The starting design is a 125-residue nanobody set against the GIY-YIG domain of the structure-specific endonuclease subunit SLX1 homolog from Drosophila sechellia.

Target sequence: HFYGVYLLCSQSLDPRYRGKCYVGFTVNPKRRIRQHNLGCDFGGARKTSRKGPWLMVMIVHGFPNNTVALQFEWAWQQPSLSTRLKM

Starting nanobody: DVQLVESGGGLVQPGGSLRLSCAASGRTFSTLSFGWFRQAPGKEREFVVAIFRSGITLDAVSLEGRFTISRDNAKNTVYLQINSLRPEDTAVYYCASGESVDILLAIFPESWDYWGQGTLVTVSS

Co-folded model of the target and the binder:
Amino acid sequence: HFYGVYLLCSQSLDPRYRGKCYVGFTVNPKRRIRQHNLGCDFGGARKTSRKGPWLMVMIVHGFPNNTVALQFEWAWQQPSLSTRLKM
Amino acid sequence: DVQLVESGGGLVQPGGSLRLSCAASGRTFSTLSFGWFRQAPGKEREFVVAIFRSGITLDAVSLEGRFTISRDNAKNTVYLQINSLRPEDTAVYYCASGESVDILLAIFPESWDYWGQGTLVTVSS
Repeated sequence: HFYGVYLLCSQSLDPRYRGKCYVGFTVNPKRRIRQHNLGCDFGGARKTSRKGPWLMVMIVHGFPNNTVALQFEWAWQQPSLSTRLKM
Repeated sequence: DVQLVESGGGLVQPGGSLRLSCAASGRTFSTLSFGWFRQAPGKEREFVVAIFRSGITLDAVSLEGRFTISRDNAKNTVYLQINSLRPEDTAVYYCASGESVDILLAIFPESWDYWGQGTLVTVSS
């Protein structure tokens, strides 16, 4: 049972988007990166639509259940709470 | 402080597999997080994979899941299983450790307190 929290980095040539990051949760990383790169009309996210192509650069996994993984995703999206991520 | 000794490096053929070991001593093993980095000639030290004291793992996705870290608390040893070896995997592989490693900063060598001497993996071309 795979529970992954991942970081995407935009590889867009558009300076507004190049280097932009997105944190997400998935049980299927290969499917999820494909969805992001196809856009929100094809299962991707609104915040990643039209800002691609996206590269999944790192993934954190090994969580005991999806609840702990989702708590980690939330904490990663809140940089001021980074002390919760020292594990 | 903490002593880390890597072993298991050597010459391997493309498509093969290799298991590196990192023996840790000097502090209670269960309080430590561990990472593997590698450095090819003329390149910067590159993050490979990490396992934290919680058991949570961080992967560099560009390595396509070919690198698996594990820990054996009974033997005070961390392993790196490398599968589907390629010539570009040729590098010195380093074990790193720390007690307070921030998961989001673990990809940076500066986040790690203790380092082994490295073990050379050569993949024939």

Residues are numbered sequentially along each chain, not by an antibody scheme. The nanobody's CDR2 and adjoining framework lie along a target strand, with Thr57, Asp59 and Val61 making backbone hydrogen bonds to target His61, Ile59 and Val57, respectively. Binder Ile56 and Leu58, with Ile103, Leu104 and Ile107 from CDR3, cover a hydrophobic target surface that includes Met58, Val60, Phe72, Trp76 and Met87.

All structures here, and all gains, losses and neutral effects, are computational estimates rather than measurements. Each design is made from the best design so far and compared with it, and mutations are always in the binder.

## Design 1

With isoleucine in place of Leu104, which way does binding move, if at all?

Prediction: Upward; binding improves, and the mutation is kept. In CDR3, leucine touches target Phe72, Trp76 and Leu85, while isoleucine retains only the last two. A lost contact does not explain a gain, though isoleucine's shape may fit this hydrophobic spot more comfortably.

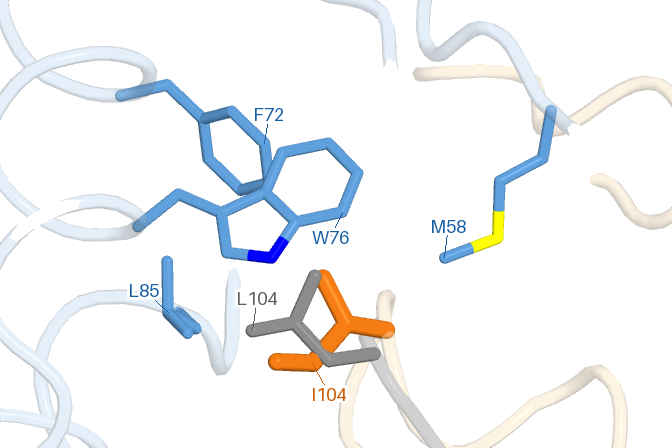
Isoleucine (orange) replaces Leu104 (gray), with target Met58, Phe72, Trp76 and Leu85 in blue. Only one of the repeated predictions is pictured each time, with dashes for its possible hydrogen bonds; some don't hold up in repeat predictions, and the text doesn't count them.

## Design 2

What does asparagine in place of Asp102 do to target engagement?

Prediction: Probably stronger engagement, and the mutation is carried forward. In the best design so far, this CDR3 aspartate has no stable partner. Asparagine hydrogen-bonds to the backbone of target Ser82 and Thr83 and rests against target Leu85, plausibly because its amide can donate hydrogen bonds where a carboxylate cannot. New backbone bonds also join binder Ser54 to target Met87 and binder Ile103 to target Leu85.

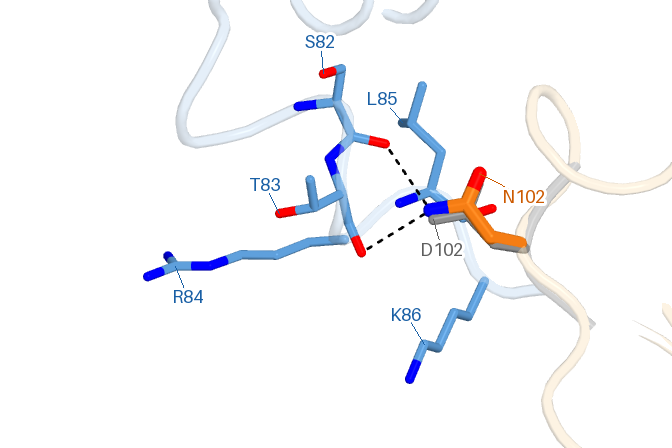
Asparagine replaces Asp102 beside target Ser82 through Lys86.

## Design 3

Is binding expected to be preserved with leucine in place of Gly55?

Prediction: Yes, essentially preserved, and glycine stays. Both residues only graze target Gly62 from CDR2, so the added hydrophobic side chain seems to find nothing to cover.

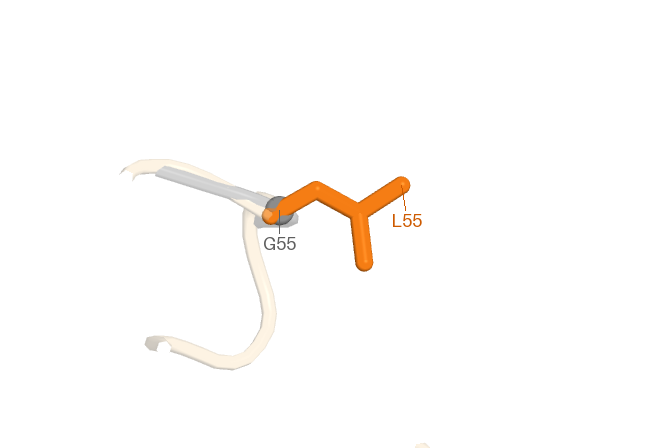
Leucine replaces Gly55, with no target residue near enough to draw.

## Design 4

Does alanine in place of Thr57 shift binding in either direction?

Prediction: No directional change, so the mutation is not adopted. Like threonine, alanine lies against target His61 and bonds to it backbone to backbone. This CDR2 position appears to work mainly through its main chain.

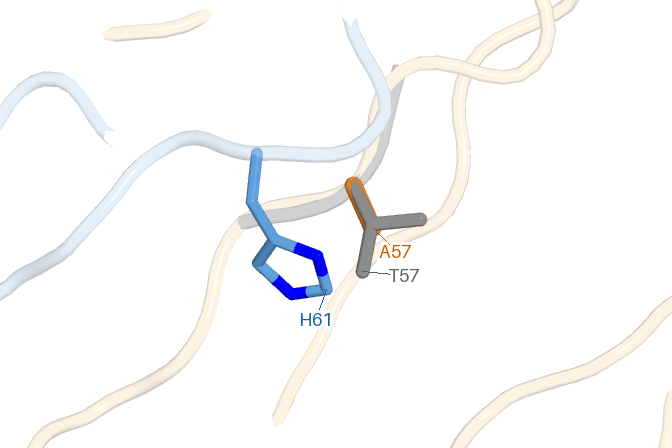
Alanine replaces Thr57 next to target His61.

## Design 5

How does engagement respond to leucine in place of Ile56, arginine in place of Thr57 and phenylalanine in place of Leu105?

Prediction: It probably strengthens, and all three are kept. In CDR2, Leu56 retains isoleucine's contacts with target Phe63 and Met87 and adds target Val60 and Gly62. Arg57 meets target His61 as threonine does, and CDR3 position 105 has no lasting contact before or after. The broader packing at 56 is a possible cause, but no mutation can be credited alone.

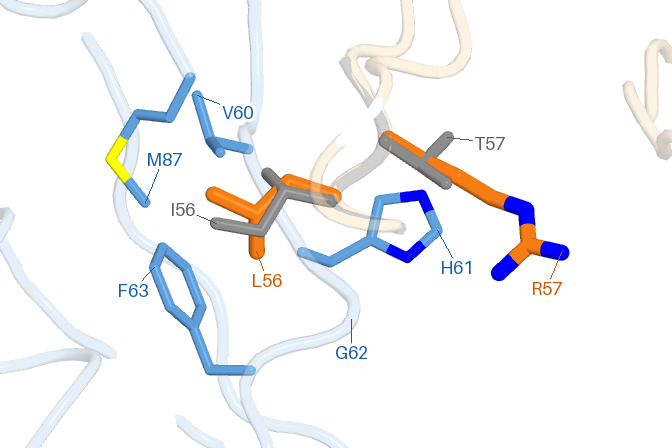
Leucine replaces Ile56 and arginine replaces Thr57, near target Val60, His61, Gly62, Phe63 and Met87.

## Design 6

Does modelled binding hold up with lysine in place of Leu58?

Prediction: No, it is greatly reduced, and leucine stays. Lysine still reaches from CDR2 to target Met58 and Val60, but brings a charge to a nonpolar surface, which is probably costly. Binder Phe47 and Ala60 gain contact with target Met58, while binder Asn102 loses its hold on target Thr83 and Leu85.

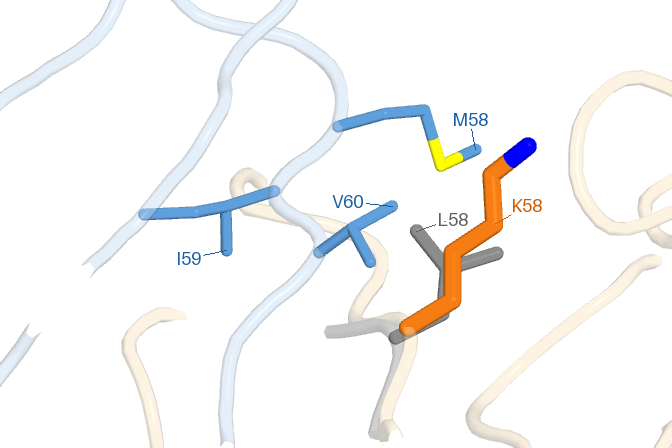
Lysine replaces Leu58 beside target Met58, Ile59 and Val60.

## Design 7

In which direction, if any, does phenylalanine in place of Ile104 take binding?

Prediction: Steeply downward, so isoleucine remains. The ring keeps isoleucine's current contacts with target Trp76, Ser82 and Leu85 and adds target Phe72. However, binder Ser54 loses its hydrogen bonds and packing with target Met87. The extra bulk may unsettle the wider interface even as it touches more locally.

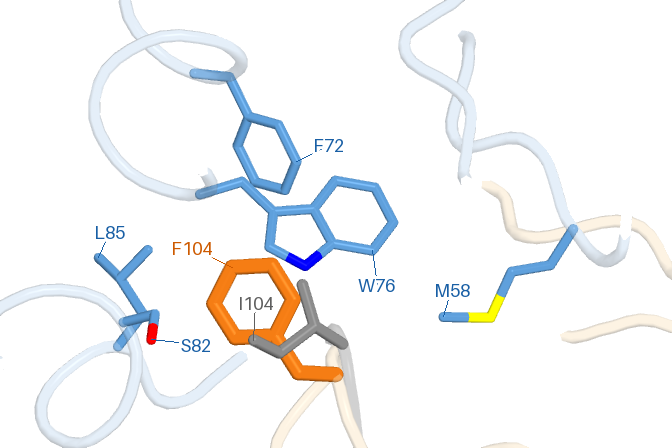
Phenylalanine replaces Ile104 among target Phe72, Trp76, Ser82 and Leu85.

## Design 8

What follows for engagement from serine in place of Arg53, asparagine in place of Ser54 and leucine in place of Ile104?

Prediction: Probably weaker engagement, and none is kept. CDR2 position 53 hardly meets the target either way. Asn54 still touches target Met87 but lacks serine's hydrogen bonds to it, and Leu104 gives up contact with target Ser82. The result agrees with the earlier preference for isoleucine at 104, though the three effects cannot be separated.

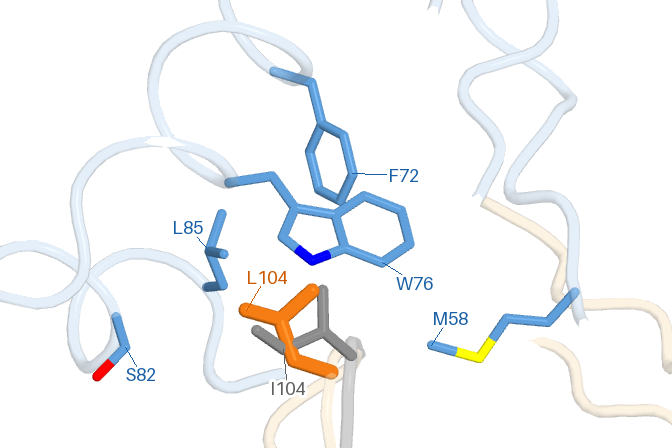
Leucine replaces Ile104 near target Phe72, Trp76, Ser82 and Leu85.

## Design 9

Is predicted binding preserved with phenylalanine in place of Ser54, arginine in place of Leu58 and threonine in place of Ile104?

Prediction: No, it is sharply reduced, and all three are dropped. The complex cannot be modelled reliably, so there are no new contacts to read. The mutations remove a small partner of target Met87, put a charge where leucine covers target Met58 and Val60, and add polarity beside target Trp76. Any of these could contribute.

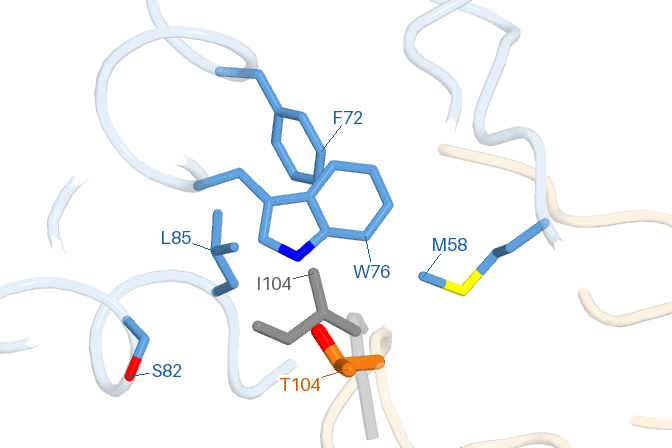
Threonine replaces Ile104, shown with target Phe72, Trp76, Ser82 and Leu85.

## Design 10

Does binding rise, fall or stay level with valine in place of Asp59?

Prediction: It falls a long way, and aspartate stays. Valine keeps the backbone bond from CDR2 to target Ile59 but loses the hydrogen bond and packing with target His61, suggesting that the carboxylate matters. The hydrogen bonds from binder Ser54 to target Met87 also disappear.

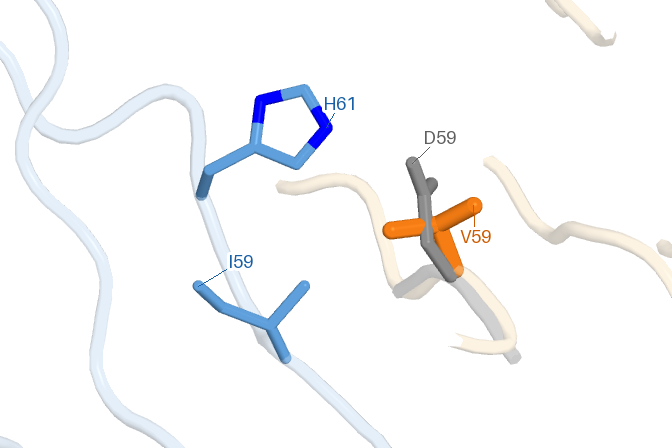
Valine replaces Asp59 beside target Ile59 and His61.

## Design 11

What is the consequence for engagement of arginine in place of Val101?

Prediction: Probably weaker engagement, so valine is retained. This CDR3 valine only brushes target Leu85, Lys86 and Met87, whereas arginine forms a backbone bond with that methionine. Binder Asn102 also gains contact with target Lys86. These additions leave the decline unexplained.

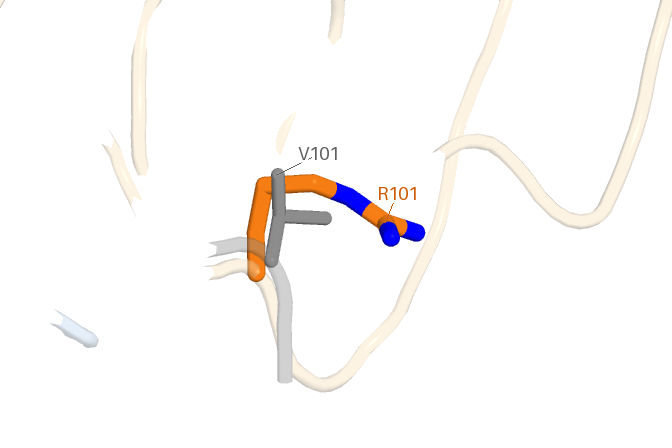
Arginine replaces Val101, with no target residue close enough to show.

## Design 12

Is computed binding maintained with histidine in place of Arg57?

Prediction: Yes, essentially maintained, and arginine stays. The backbone bond and packing with target His61 are unchanged. As with alanine earlier, the identity of this side chain seems to matter little.

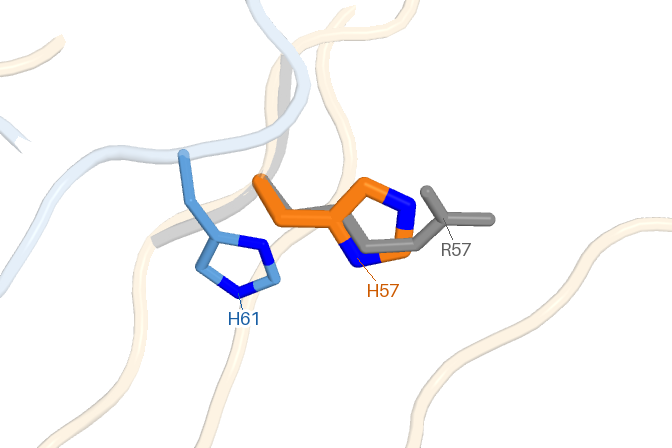
Histidine replaces Arg57 next to target His61.

## Design 13

Which way, if either, does binding go with alanine in place of Ile107?

Prediction: Downward; binding deteriorates, and isoleucine is kept. The CDR3 isoleucine rests on target Met58, which alanine's methyl group scarcely reaches. Lost hydrophobic cover is the likely cost.

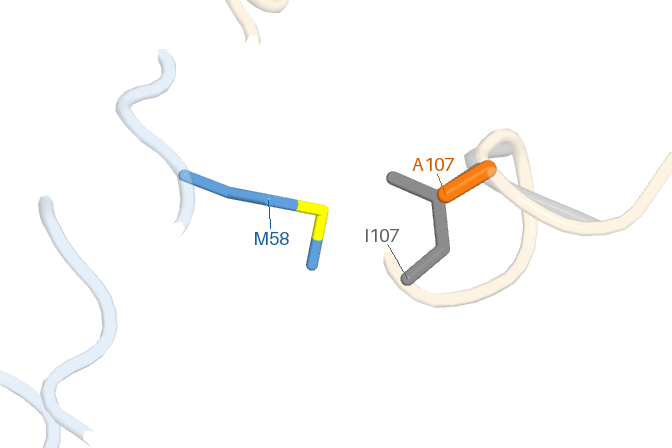
Alanine replaces Ile107 beside target Met58.

## Design 14

How does tyrosine in place of Ile104 affect engagement?

Prediction: Probably much weaker engagement, so isoleucine stays. Tyrosine touches target Trp76 but loses target Ser82 and Leu85, and binder Ser54 again loses its hydrogen bonds to target Met87. Together with phenylalanine, this suggests that an aromatic ring is too bulky here.

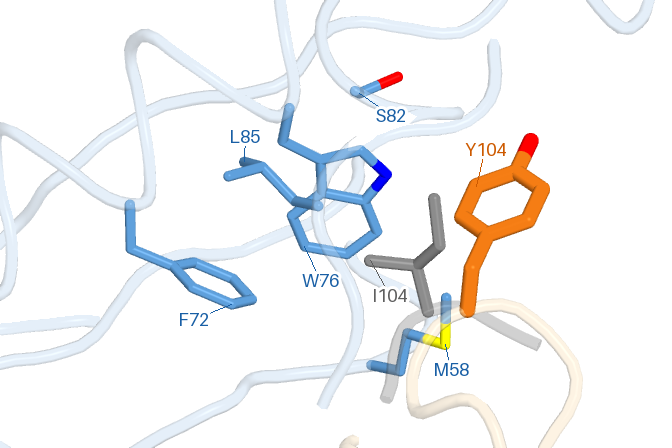
Tyrosine replaces Ile104 among target Phe72, Trp76, Ser82 and Leu85.

## Design 15

Would you expect binding to be preserved with isoleucine in place of Leu58?

Prediction: No, it is reduced, and leucine remains. Both isomers contact target Met58 and Val60, but binder Asp59 stops packing against target His61, as also happens with lysine at 58. Shape as well as hydrophobicity appears to count, perhaps because leucine helps seat its neighbour.

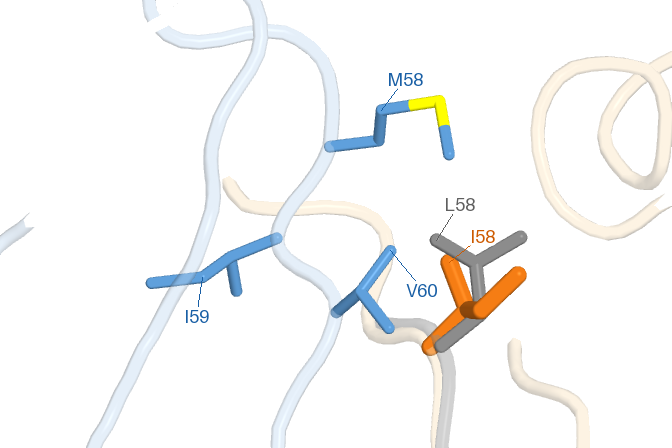
Isoleucine replaces Leu58 near target Met58, Ile59 and Val60.

## Design 16

Does aspartate in place of Ser100 move binding up, down or neither?

Prediction: Neither, and serine stays. Both residues only skim target Lys86 from CDR3. Opposite charges can attract, but no salt bridge appears here.

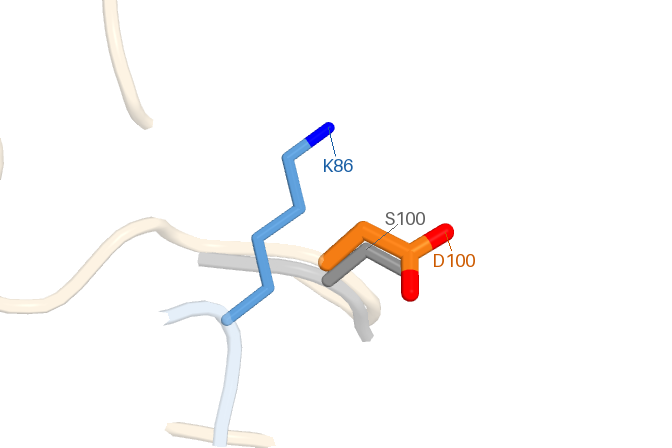
Aspartate replaces Ser100 near target Lys86.

## Design 17

What happens to engagement with tyrosine in place of Asp59?

Prediction: Probably far weaker engagement, and aspartate is retained. Aspartate bonds to target Ile59 and His61, but the tyrosine design yields no trustworthy placement to compare. Taken with valine, it suggests a need for a small polar partner for that histidine.

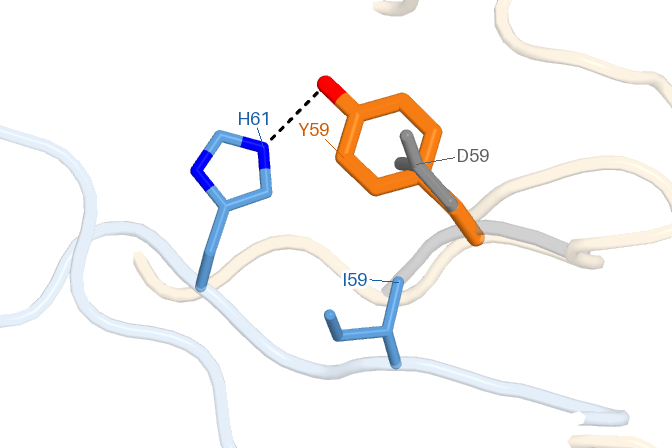
Tyrosine replaces Asp59, shown with target Ile59 and His61.

## Design 18

Is modelled binding preserved with lysine in place of Ser100?

Prediction: Yes, essentially preserved, and the mutation is not adopted. Lysine lies against target Lys86, which serine hardly reaches, and binder Asn102 gains contact with it too. Since neither charge makes a clear difference, position 100 looks peripheral.

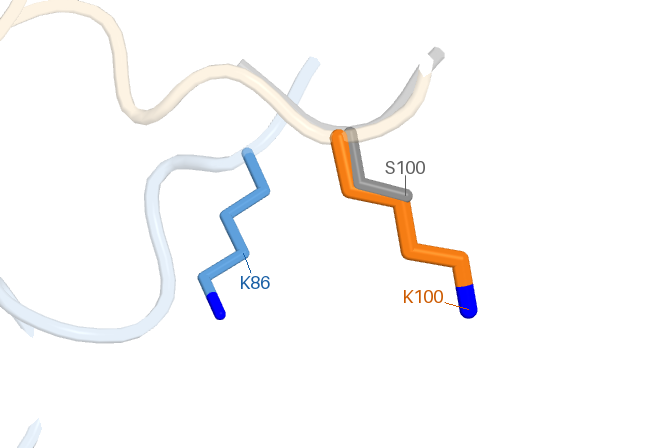
Lysine replaces Ser100 beside target Lys86.

## What the predictions favor

The best design overall is Design 5, which carries Leu56, Arg57, Asn102, Ile104 and Phe105. It is predicted to bind far better than the starting nanobody, with moderate confidence in the modelled interface.

Final sequence: DVQLVESGGGLVQPGGSLRLSCAASGRTFSTLSFGWFRQAPGKEREFVVAIFRSGLRLDAVSLEGRFTISRDNAKNTVYLQINSLRPEDTAVYYCASGESVNIIFAIFPESWDYWGQGTLVTVSS

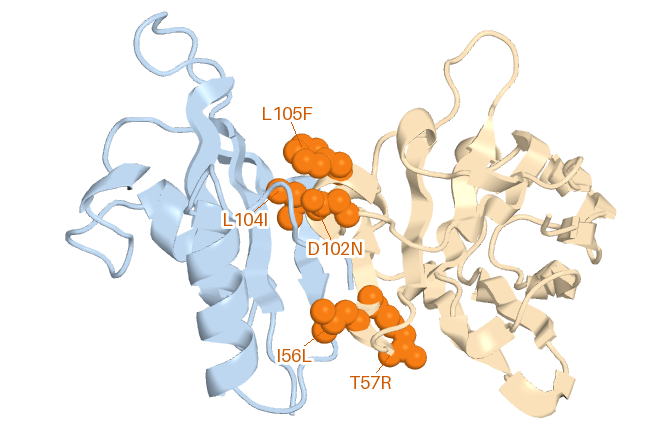
The whole final complex shows the target in pale blue, the binder in pale orange and the side chains that differ from the start as orange spheres.

The predictions favor a binder that pairs its backbone with the target strand through positions 57, 59 and 61, with aspartate at 59 to meet target His61. Beside that strand, they favor aliphatic side chains on the hydrophobic surface: leucine at 58 and isoleucine at 104 and 107. Binder Leu56, Val61 and Ile103 add to this packing, though none is tested alone.

The target loop from Ser82 to Met87 offers backbone hydrogen bonds. Asparagine suits it better than aspartate at binder position 102, and the bonds from binder Ser54 to target Met87 are missing in several poorer designs.

Binder positions 55, 57 and 100 tolerate the substitutions tried. The changes to avoid, by these predictions, are a positive charge or altered branching at 58, valine or tyrosine at 59, arginine at 101, an aromatic ring at 104 and a shortened side chain at 107.